The surface this binder covers is a stretch of beta sheet flanked by helices, with hydrophobic side chains in the middle and glutamines and charged residues around them. It belongs to a Eubacteriales protein annotated as "transcription activator effector binding", and the sequence here may be a single domain of it.

Target: MITLDNEISFKNLLSFRKTLTQAELQEEMKKIEEFLNKNNLKKNGPTITTTYSVNQAMIPTMDFEVLIPLEGNMPFSDTYKVKKEFKLVNALKVSHIGNPAGIQQTVMGVQKYIKENNLQPITSLYNVTINEVKSVEEMDKLHVDMYIGLNPNIV

The binder is a 68-residue miniprotein with a short N-terminal loop and three helices, the first of which makes most of the contacts.

Starting design: DNRFFTPAMFYMTFGVLFTNAFRQGGKEGALNVLDLLLDAVEKDEEGIKTVEESKDFFYNKLERLEAQ

Computed backbone of the complex, before any changes:
């Protein structure tokens, strides 16, 4: 069910943003895990991701960001930045509960809703992973909340 | 547990690449992106599990996109 007028806020986040191929993205996620483990850093909230744009070439790339709320202070890193706050207000929200293979259908439904209701997005779509599945048997239990910030102005 | 590239992240990222490839190059464009994914699976054992589970999904998605 699509809802309007949502807010979401997190503080003290590891931020990593880079233009990546799919294969490079997978490699970089492993490096983030290693960094967190090496420094005894624990998550303090859901993983947040977004793709800002796609560059269509022989090997396509995405301008991708991952945000991870942390307990405690992240040590200095040349690679990862700290964002003091991530906040969306006046956001459209939809919850995807079910097999991850259905995620793109959920996204298409949001895009259709935005178009049909003449809404104006002012952010990319942010994926907030509420419940990640750990086994094939539990794939239908995935819970991802998707948020898009909307323009509140009526002019 | 922050251990690995997640199924949700996979479908959210690869799905965007696949759809954009279809928009730019039709069926051939989408299949080329799928071939790049299969090549990546050969290099990453955990990626293999994710891609094999999703393979039928992307072929069915291609059929739906062609029908539009």
């Amino acid at each position: 069910m699509i809802t309007l007028d949502n807010e979401i806020s997190f503080k003290n986040l590891l931020s990593f943003r880079k233009t990546l191929t799919q294969a490079e993205l997978q490699e970089e996620m492993k490096k983030i895990e290693e960094f967190l483990n090496k420094n005894n850093l624990k998550k303090n909230g859901p993983t947040i991701t977004t793709t800002y744009s796609v560059n269509q070439a022989m090997i396509p790339t995405m301008d991708f960001e991952v945000l991870i709320p942390l307990e405690g202070n992240m040590p200095f890193s040349d690679t990862y930045k700290v964002k003091k706050e991530f906040k969306l207000v006046n956001a459209l929200k939809v919850s995807h509960i079910g097999n991850p293979a259905g995620i793109q259908q959920t996204v298409m439904g949001v895009q259709k809703y935005i178009k049909e209701n003449n809404l104006q997005p002012i952010t990319s779509l942010y994926n907030v992973t509420i419940n990640e599945v750990k086994s094939v048997e539990e794939m239908d239990k995935l819970h991802v909340d998707m948020y898009i910030g909307l323009n509140p102005n009526i002019v | 547990d922050n251990r690995f590239f997640t199924p949700a992240m996979f479908y959210m990222t690869f799905g965007v690449l696949f759809t954009n490839a279809f928009r730019q190059g039709g069926k051939e464009g989408a299949l080329n992106v799928l071939d790049l994914l299969l090549d990546a699976v050969e290099k990453d054992e955990e990626g293999i599990k994710t891609v094999e589970e999703s393979k039928d999904f992307f072929y069915n998605k291609l059929e739906r996109l062609e029908a539009q």

All structures and effects on binding here are computational predictions, not measurements. Each trial is compared with the baseline, meaning the best design so far.

## Trial 1: R3M

Checked in silico, R3M looks like a wash. In the binder's N-terminal loop, R3 only grazes target E33. With methionine the binder shifts, and the new side chain grazes target Q111 instead. Neither residue has much of a hold, and R3 stays.

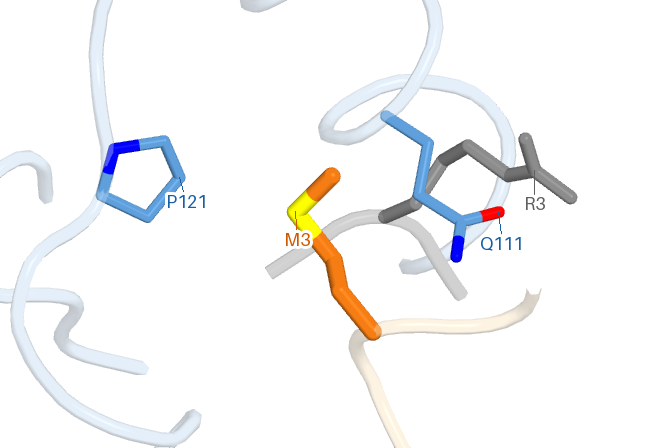
R3M near target Q111 and P121, with the old binder laid onto the new pose (old side chain gray, new one orange, target residues blue). Here and below, any dashes link polar atoms that lie close in one sampled model; the discussion ignores those that don't recur across predictions.

## Trial 2: N2D

In the N2D variant, the predicted interaction is weakened. The loop asparagine lightly touches target E33 and L36, whereas the aspartate version cannot be placed reliably on the target. A negative charge close to E33 may be the problem.

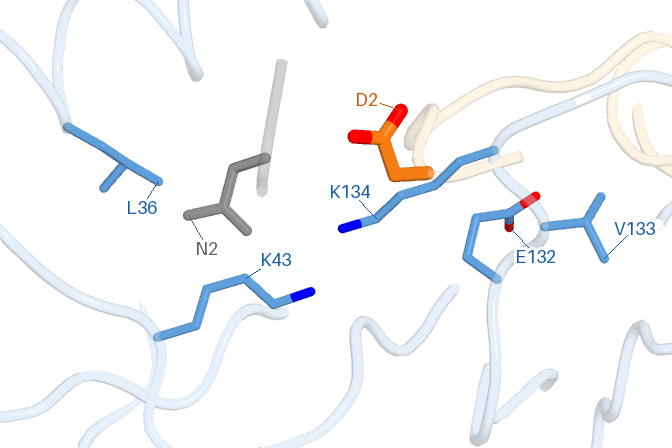
N2D laid onto the earlier pose, near target L36, K43, E132 and K134.

## Trial 3: V16Y

V16Y is flagged as probably looser than the baseline in the prediction. V16, on the binder's first helix, brushes target V54 and Q104. Tyrosine leaves the binding mode uncertain, perhaps because its ring needs more room than this spot offers.

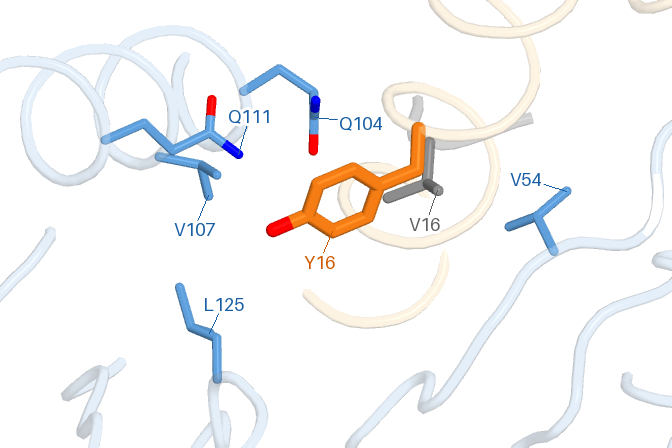
V16Y laid onto the earlier pose, near target V54, Q104, V107 and L125.

## Trial 4: F57W

The binder with F57W is expected to bind about as avidly as the baseline. Both aromatic rings reach from the third helix to rest against target A101. The binder moves and its F4 meets target M29, but with no net benefit, F57 stays.

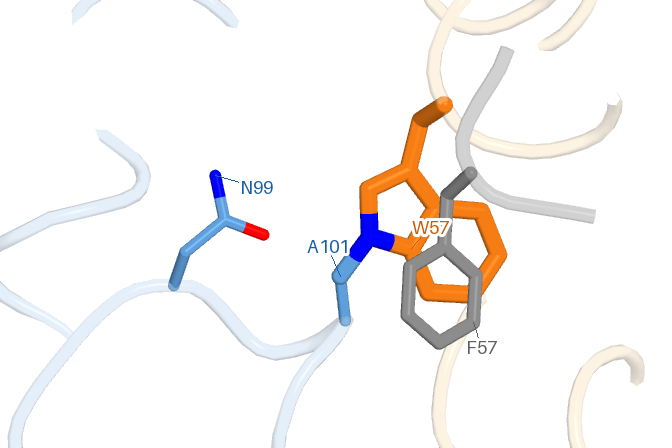
F57W beside target N99 and A101.

## Trial 5: V33S

Computed binding for V33S is essentially unaltered. The second-helix valine just reaches target P60, while serine, in a shifted pose, has no lasting partner. That faint contact seems to count for little, and the baseline stands.

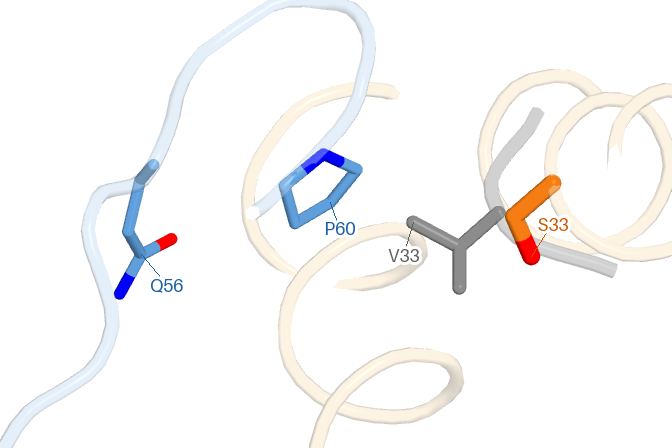
V33S near target Q56 and P60.

## Trial 6: L17Y

In silico, L17Y looks like a downgrade. L17, on the first helix, nestles against V54 and M62 in the target's sheet. With tyrosine, no dependable arrangement emerges. This greasy patch plausibly suits leucine better than a longer ring with a polar tip.

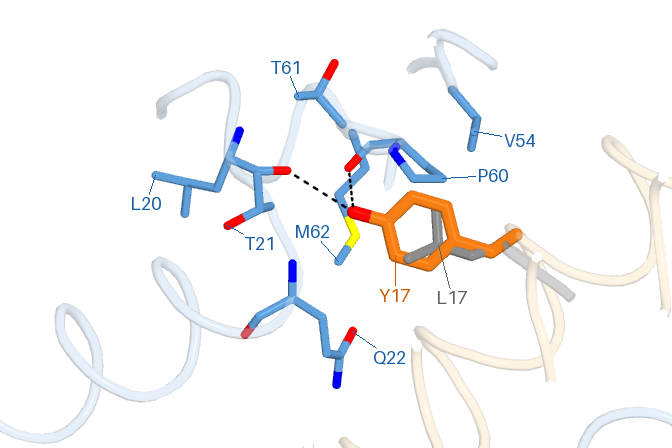
L17Y among target Q22, V54, P60 and M62.

## Trial 7: N2Y

In the N2Y variant, predicted binding is preserved. The binder repositions, trading the asparagine's light touch on target E33 and L36 for tyrosine packing against target Q111 and L125. Binder F5 also meets target T51 and V54, and binder T6 hydrogen-bonds to target Q104. These new contacts bring no clear advantage, so N2 stays.

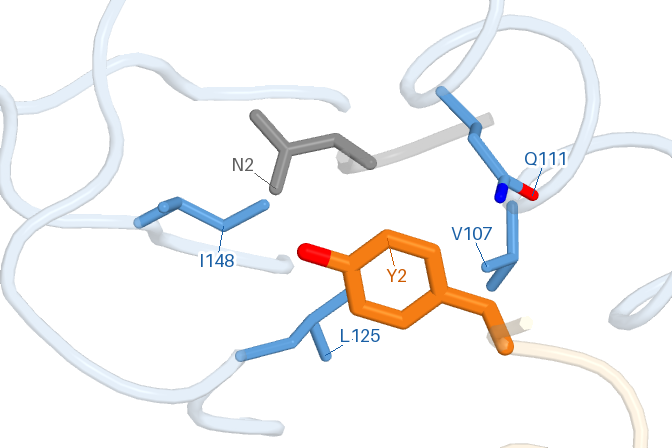
N2Y near target Q111 and L125, with the old binder laid onto the new pose.

## Trial 8: M12Y

M12Y comes out of the calculation as probably indistinguishable from the baseline. The first-helix methionine lies against target I103 and N127. In an altered pose, tyrosine leans on target M29 and hydrogen-bonds to target E132. One set of contacts appears to substitute for the other, and M12 is retained.

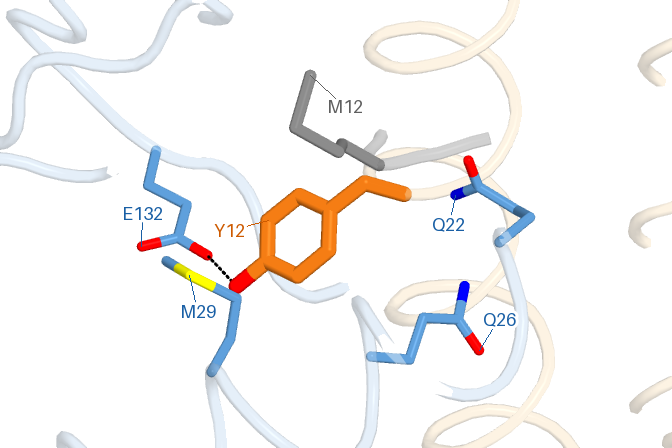
M12Y near target M29 and E132, with the old binder laid onto the new pose.

## Trial 9: T13Q and A21D

With T13Q and A21D together, the binder is expected to bind less avidly. Both sit on the first helix. T13 hydrogen-bonds to target Q22 and tucks against target L25, M62 and F64, while binder A21 skims target Q56. The double mutant has no well-defined placement, and either the longer glutamine or the new charge could be responsible.

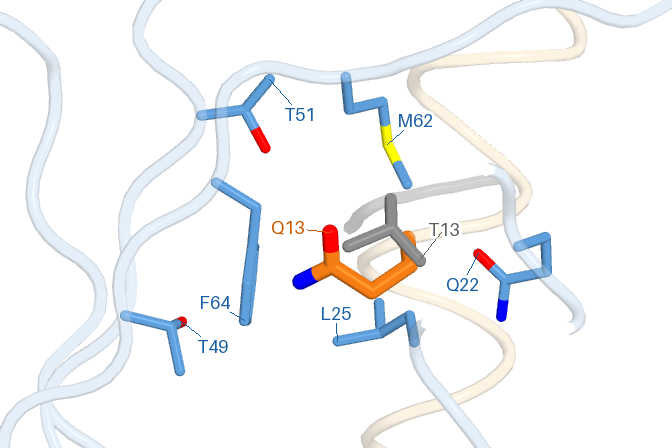
T13Q among target Q22, L25, M62 and F64.

## Trial 10: F4L

Checked in silico, F4L looks like an upgrade. The phenylalanine in the N-terminal loop hardly reaches target E33. Leucine settles among target M29, I32, E33 and I68 as the binder shifts, and the backbone at binder positions 4 and 5 hydrogen-bonds to E33. Binder D1 also gains a salt bridge to target K134.

The smaller, branched side chain seems to fit a hydrophobic niche that the ring does not, anchoring the loop. F4L joins the baseline.

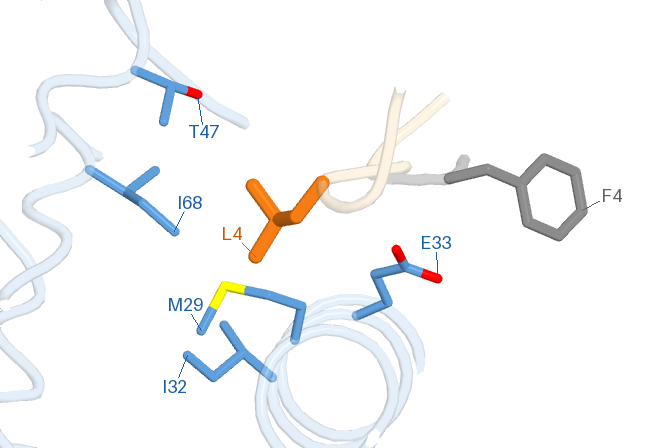
F4L among target M29, I32, E33 and I68, with the old binder laid onto the new pose.

## Trial 11: F14A

F14A is flagged as probably far tighter than the baseline in the prediction. This first-helix position gives up its ring's packing against target Q22 but keeps its backbone hydrogen bond to that residue. A couple of contacts fade elsewhere, yet all three helices gain: binder T19 meets target Q104, binder L37 meets target Q22, and binder K61 hydrogen-bonds to the backbone of target A101.

Removing the bulky ring may let the whole binder seat more snugly. F14A is carried forward.

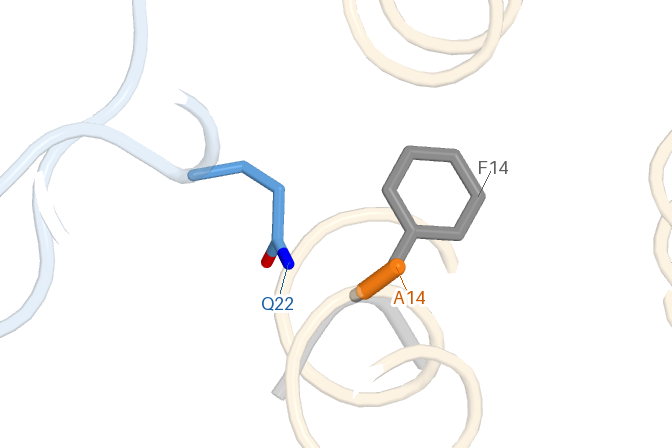
F14A beside target Q22.

## Trial 12: F5M

The binder with F5M is predicted to bind as avidly as the baseline. In the loop, F5 lies against target L25, Q26 and M29. Methionine keeps the last two, along with the backbone hydrogen bond to target E33. Gains elsewhere, such as binder M9 reaching target T49, may offset the difference. The mutation is not adopted.

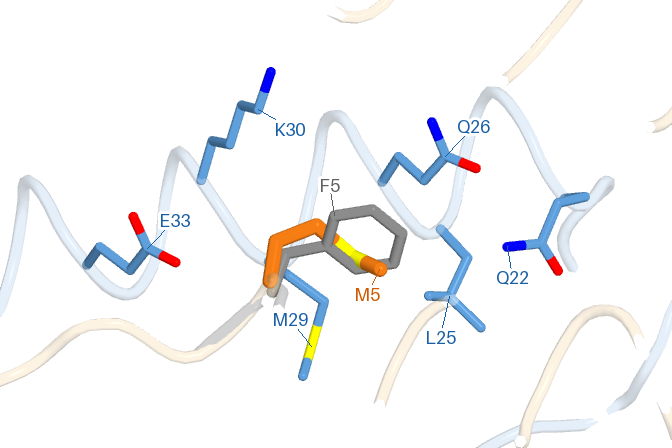
F5M alongside target L25, Q26, M29 and E33.

## Trial 13: T13L

Computed binding for T13L is much weaker. Leucine still fits against target L25, M62 and F64, but it lacks the hydroxyl that lets threonine hydrogen-bond to target Q22. Binder F10 loses touch with Q22 as well. Despite its oily surroundings, this position appears to need that polar link.

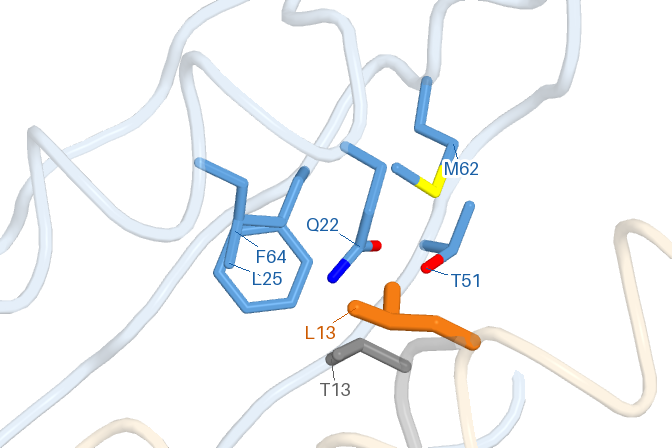
T13L among target Q22, L25, M62 and F64.

## Trial 14: T13H

In silico, T13H looks like a downgrade. Histidine keeps threonine's hydrophobic neighbors but hydrogen-bonds to target T49 instead of target Q22. The replacement bond may explain why it fares less badly than leucine, though it does not seem to make up for the original.

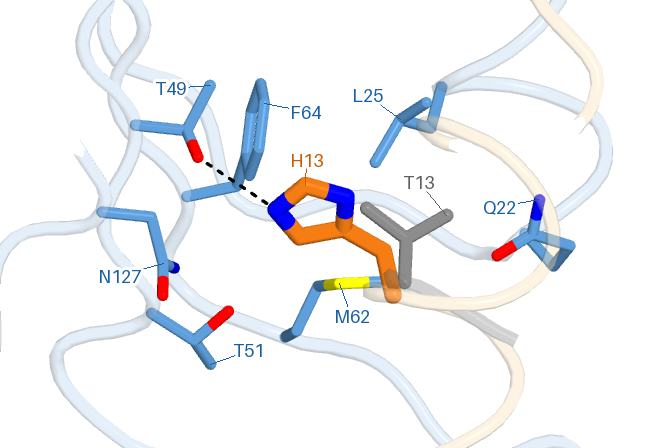
T13H among target Q22, L25, T49, M62 and F64.

## Trial 15: Y11L

In the Y11L variant, the modelled interaction is preserved. On the first helix, leucine covers target P100 and M139 just as tyrosine does, suggesting that a nonpolar surface is enough here. Meanwhile, the salt bridge to target K30 passes from binder D44 to E42. Y11 stays.

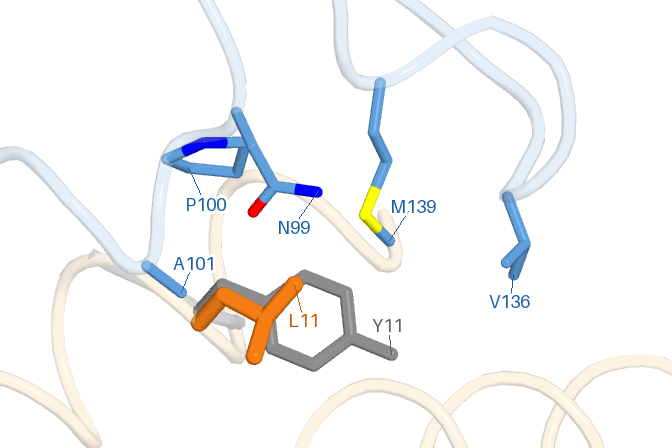
Y11L near target P100, A101 and M139.

## Trial 16: T13R

The prediction flags T13R as probably far looser than the baseline. Where threonine links to target Q22 and nests against target L25, M62 and F64, arginine yields no trustworthy complex. A long, charged side chain is likely hard to bury in this largely hydrophobic pocket.

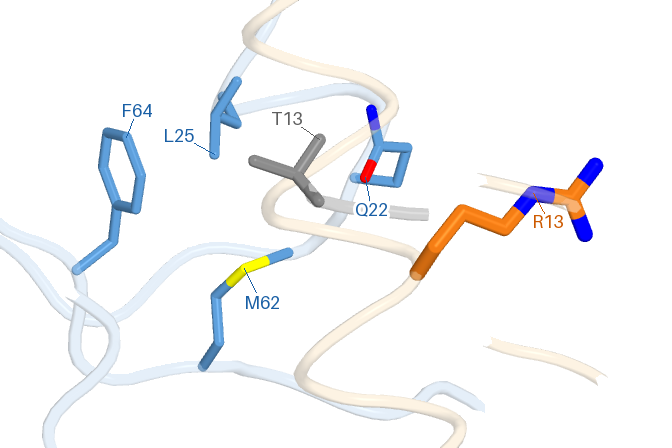
T13R laid onto the earlier pose, among target Q22, L25, M62 and F64.

## Trial 17: K49V

The binder with K49V is expected to bind more avidly than the baseline. K49, in the loop before the third helix, has no consistent partner, and valine only brushes target V136. Binder F5 also loses its contact with target M29. The contacts do not really explain the gain, but K49V is carried forward.

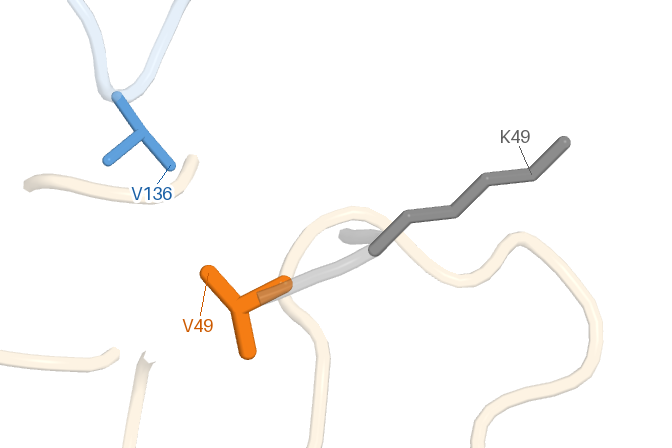
K49V near target V136.

## Trial 18: F5M and A40V

Computed binding for F5M with A40V is tighter. In this baseline, F5 rests only against target Q26, whereas methionine spans target Q26, M29 and K30 and keeps the backbone bond to target E33. On the second helix, V40 stays against target A23 but loses alanine's backbone hydrogen bond to target Q26. Binder E46 gains a salt bridge to target K30, and binder M9 and V16 reach the target's sheet.

F5M alone is neutral on an earlier baseline and A40V is never tested alone, so the credit goes to the pair. Both are kept.

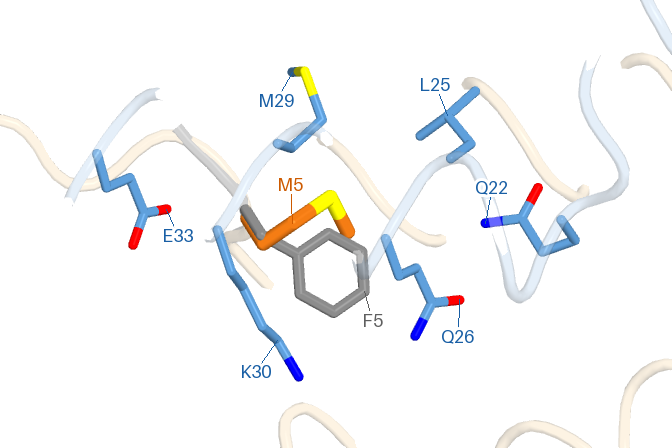
F5M alongside target Q26, M29, K30 and E33.

## What this target wants

The best design combines F4L, F5M, F14A, A40V and K49V, and is predicted to bind far better than the starting design.

Final design: DNRLMTPAMFYMTAGVLFTNAFRQGGKEGALNVLDLLLDVVEKDEEGIVTVEESKDFFYNKLERLEAQ

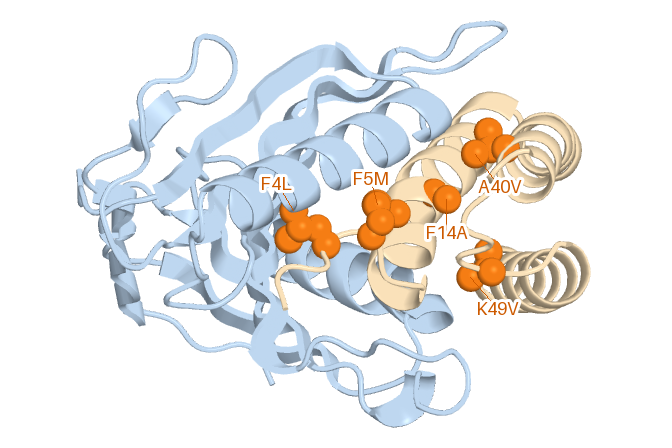
The final complex, with the target in pale blue, the binder in pale orange and the side chains that differ from the start as orange spheres.

The predictions favor a first helix with compact side chains facing target Q22. Threonine at binder position 13 supplies both a hydrogen bond and hydrophobic packing, alanine does much better than phenylalanine at 14, and valine and leucine suit 16 and 17 against the sheet. In the N-terminal loop, they favor leucine at 4, lodged among target M29, I32 and I68, with the loop's backbone bonded to target E33. Valine at binder position 49 also helps, as does the pairing of M5 with V40.

Binder positions 11, 12 and 57 contact the target but each tolerates the other large, mostly nonpolar residue tried, while 3 and 33 seem to matter little. What the predictions disfavor is aspartate at 2, aromatic rings at 14, 16 or 17, and trading T13 for a larger side chain.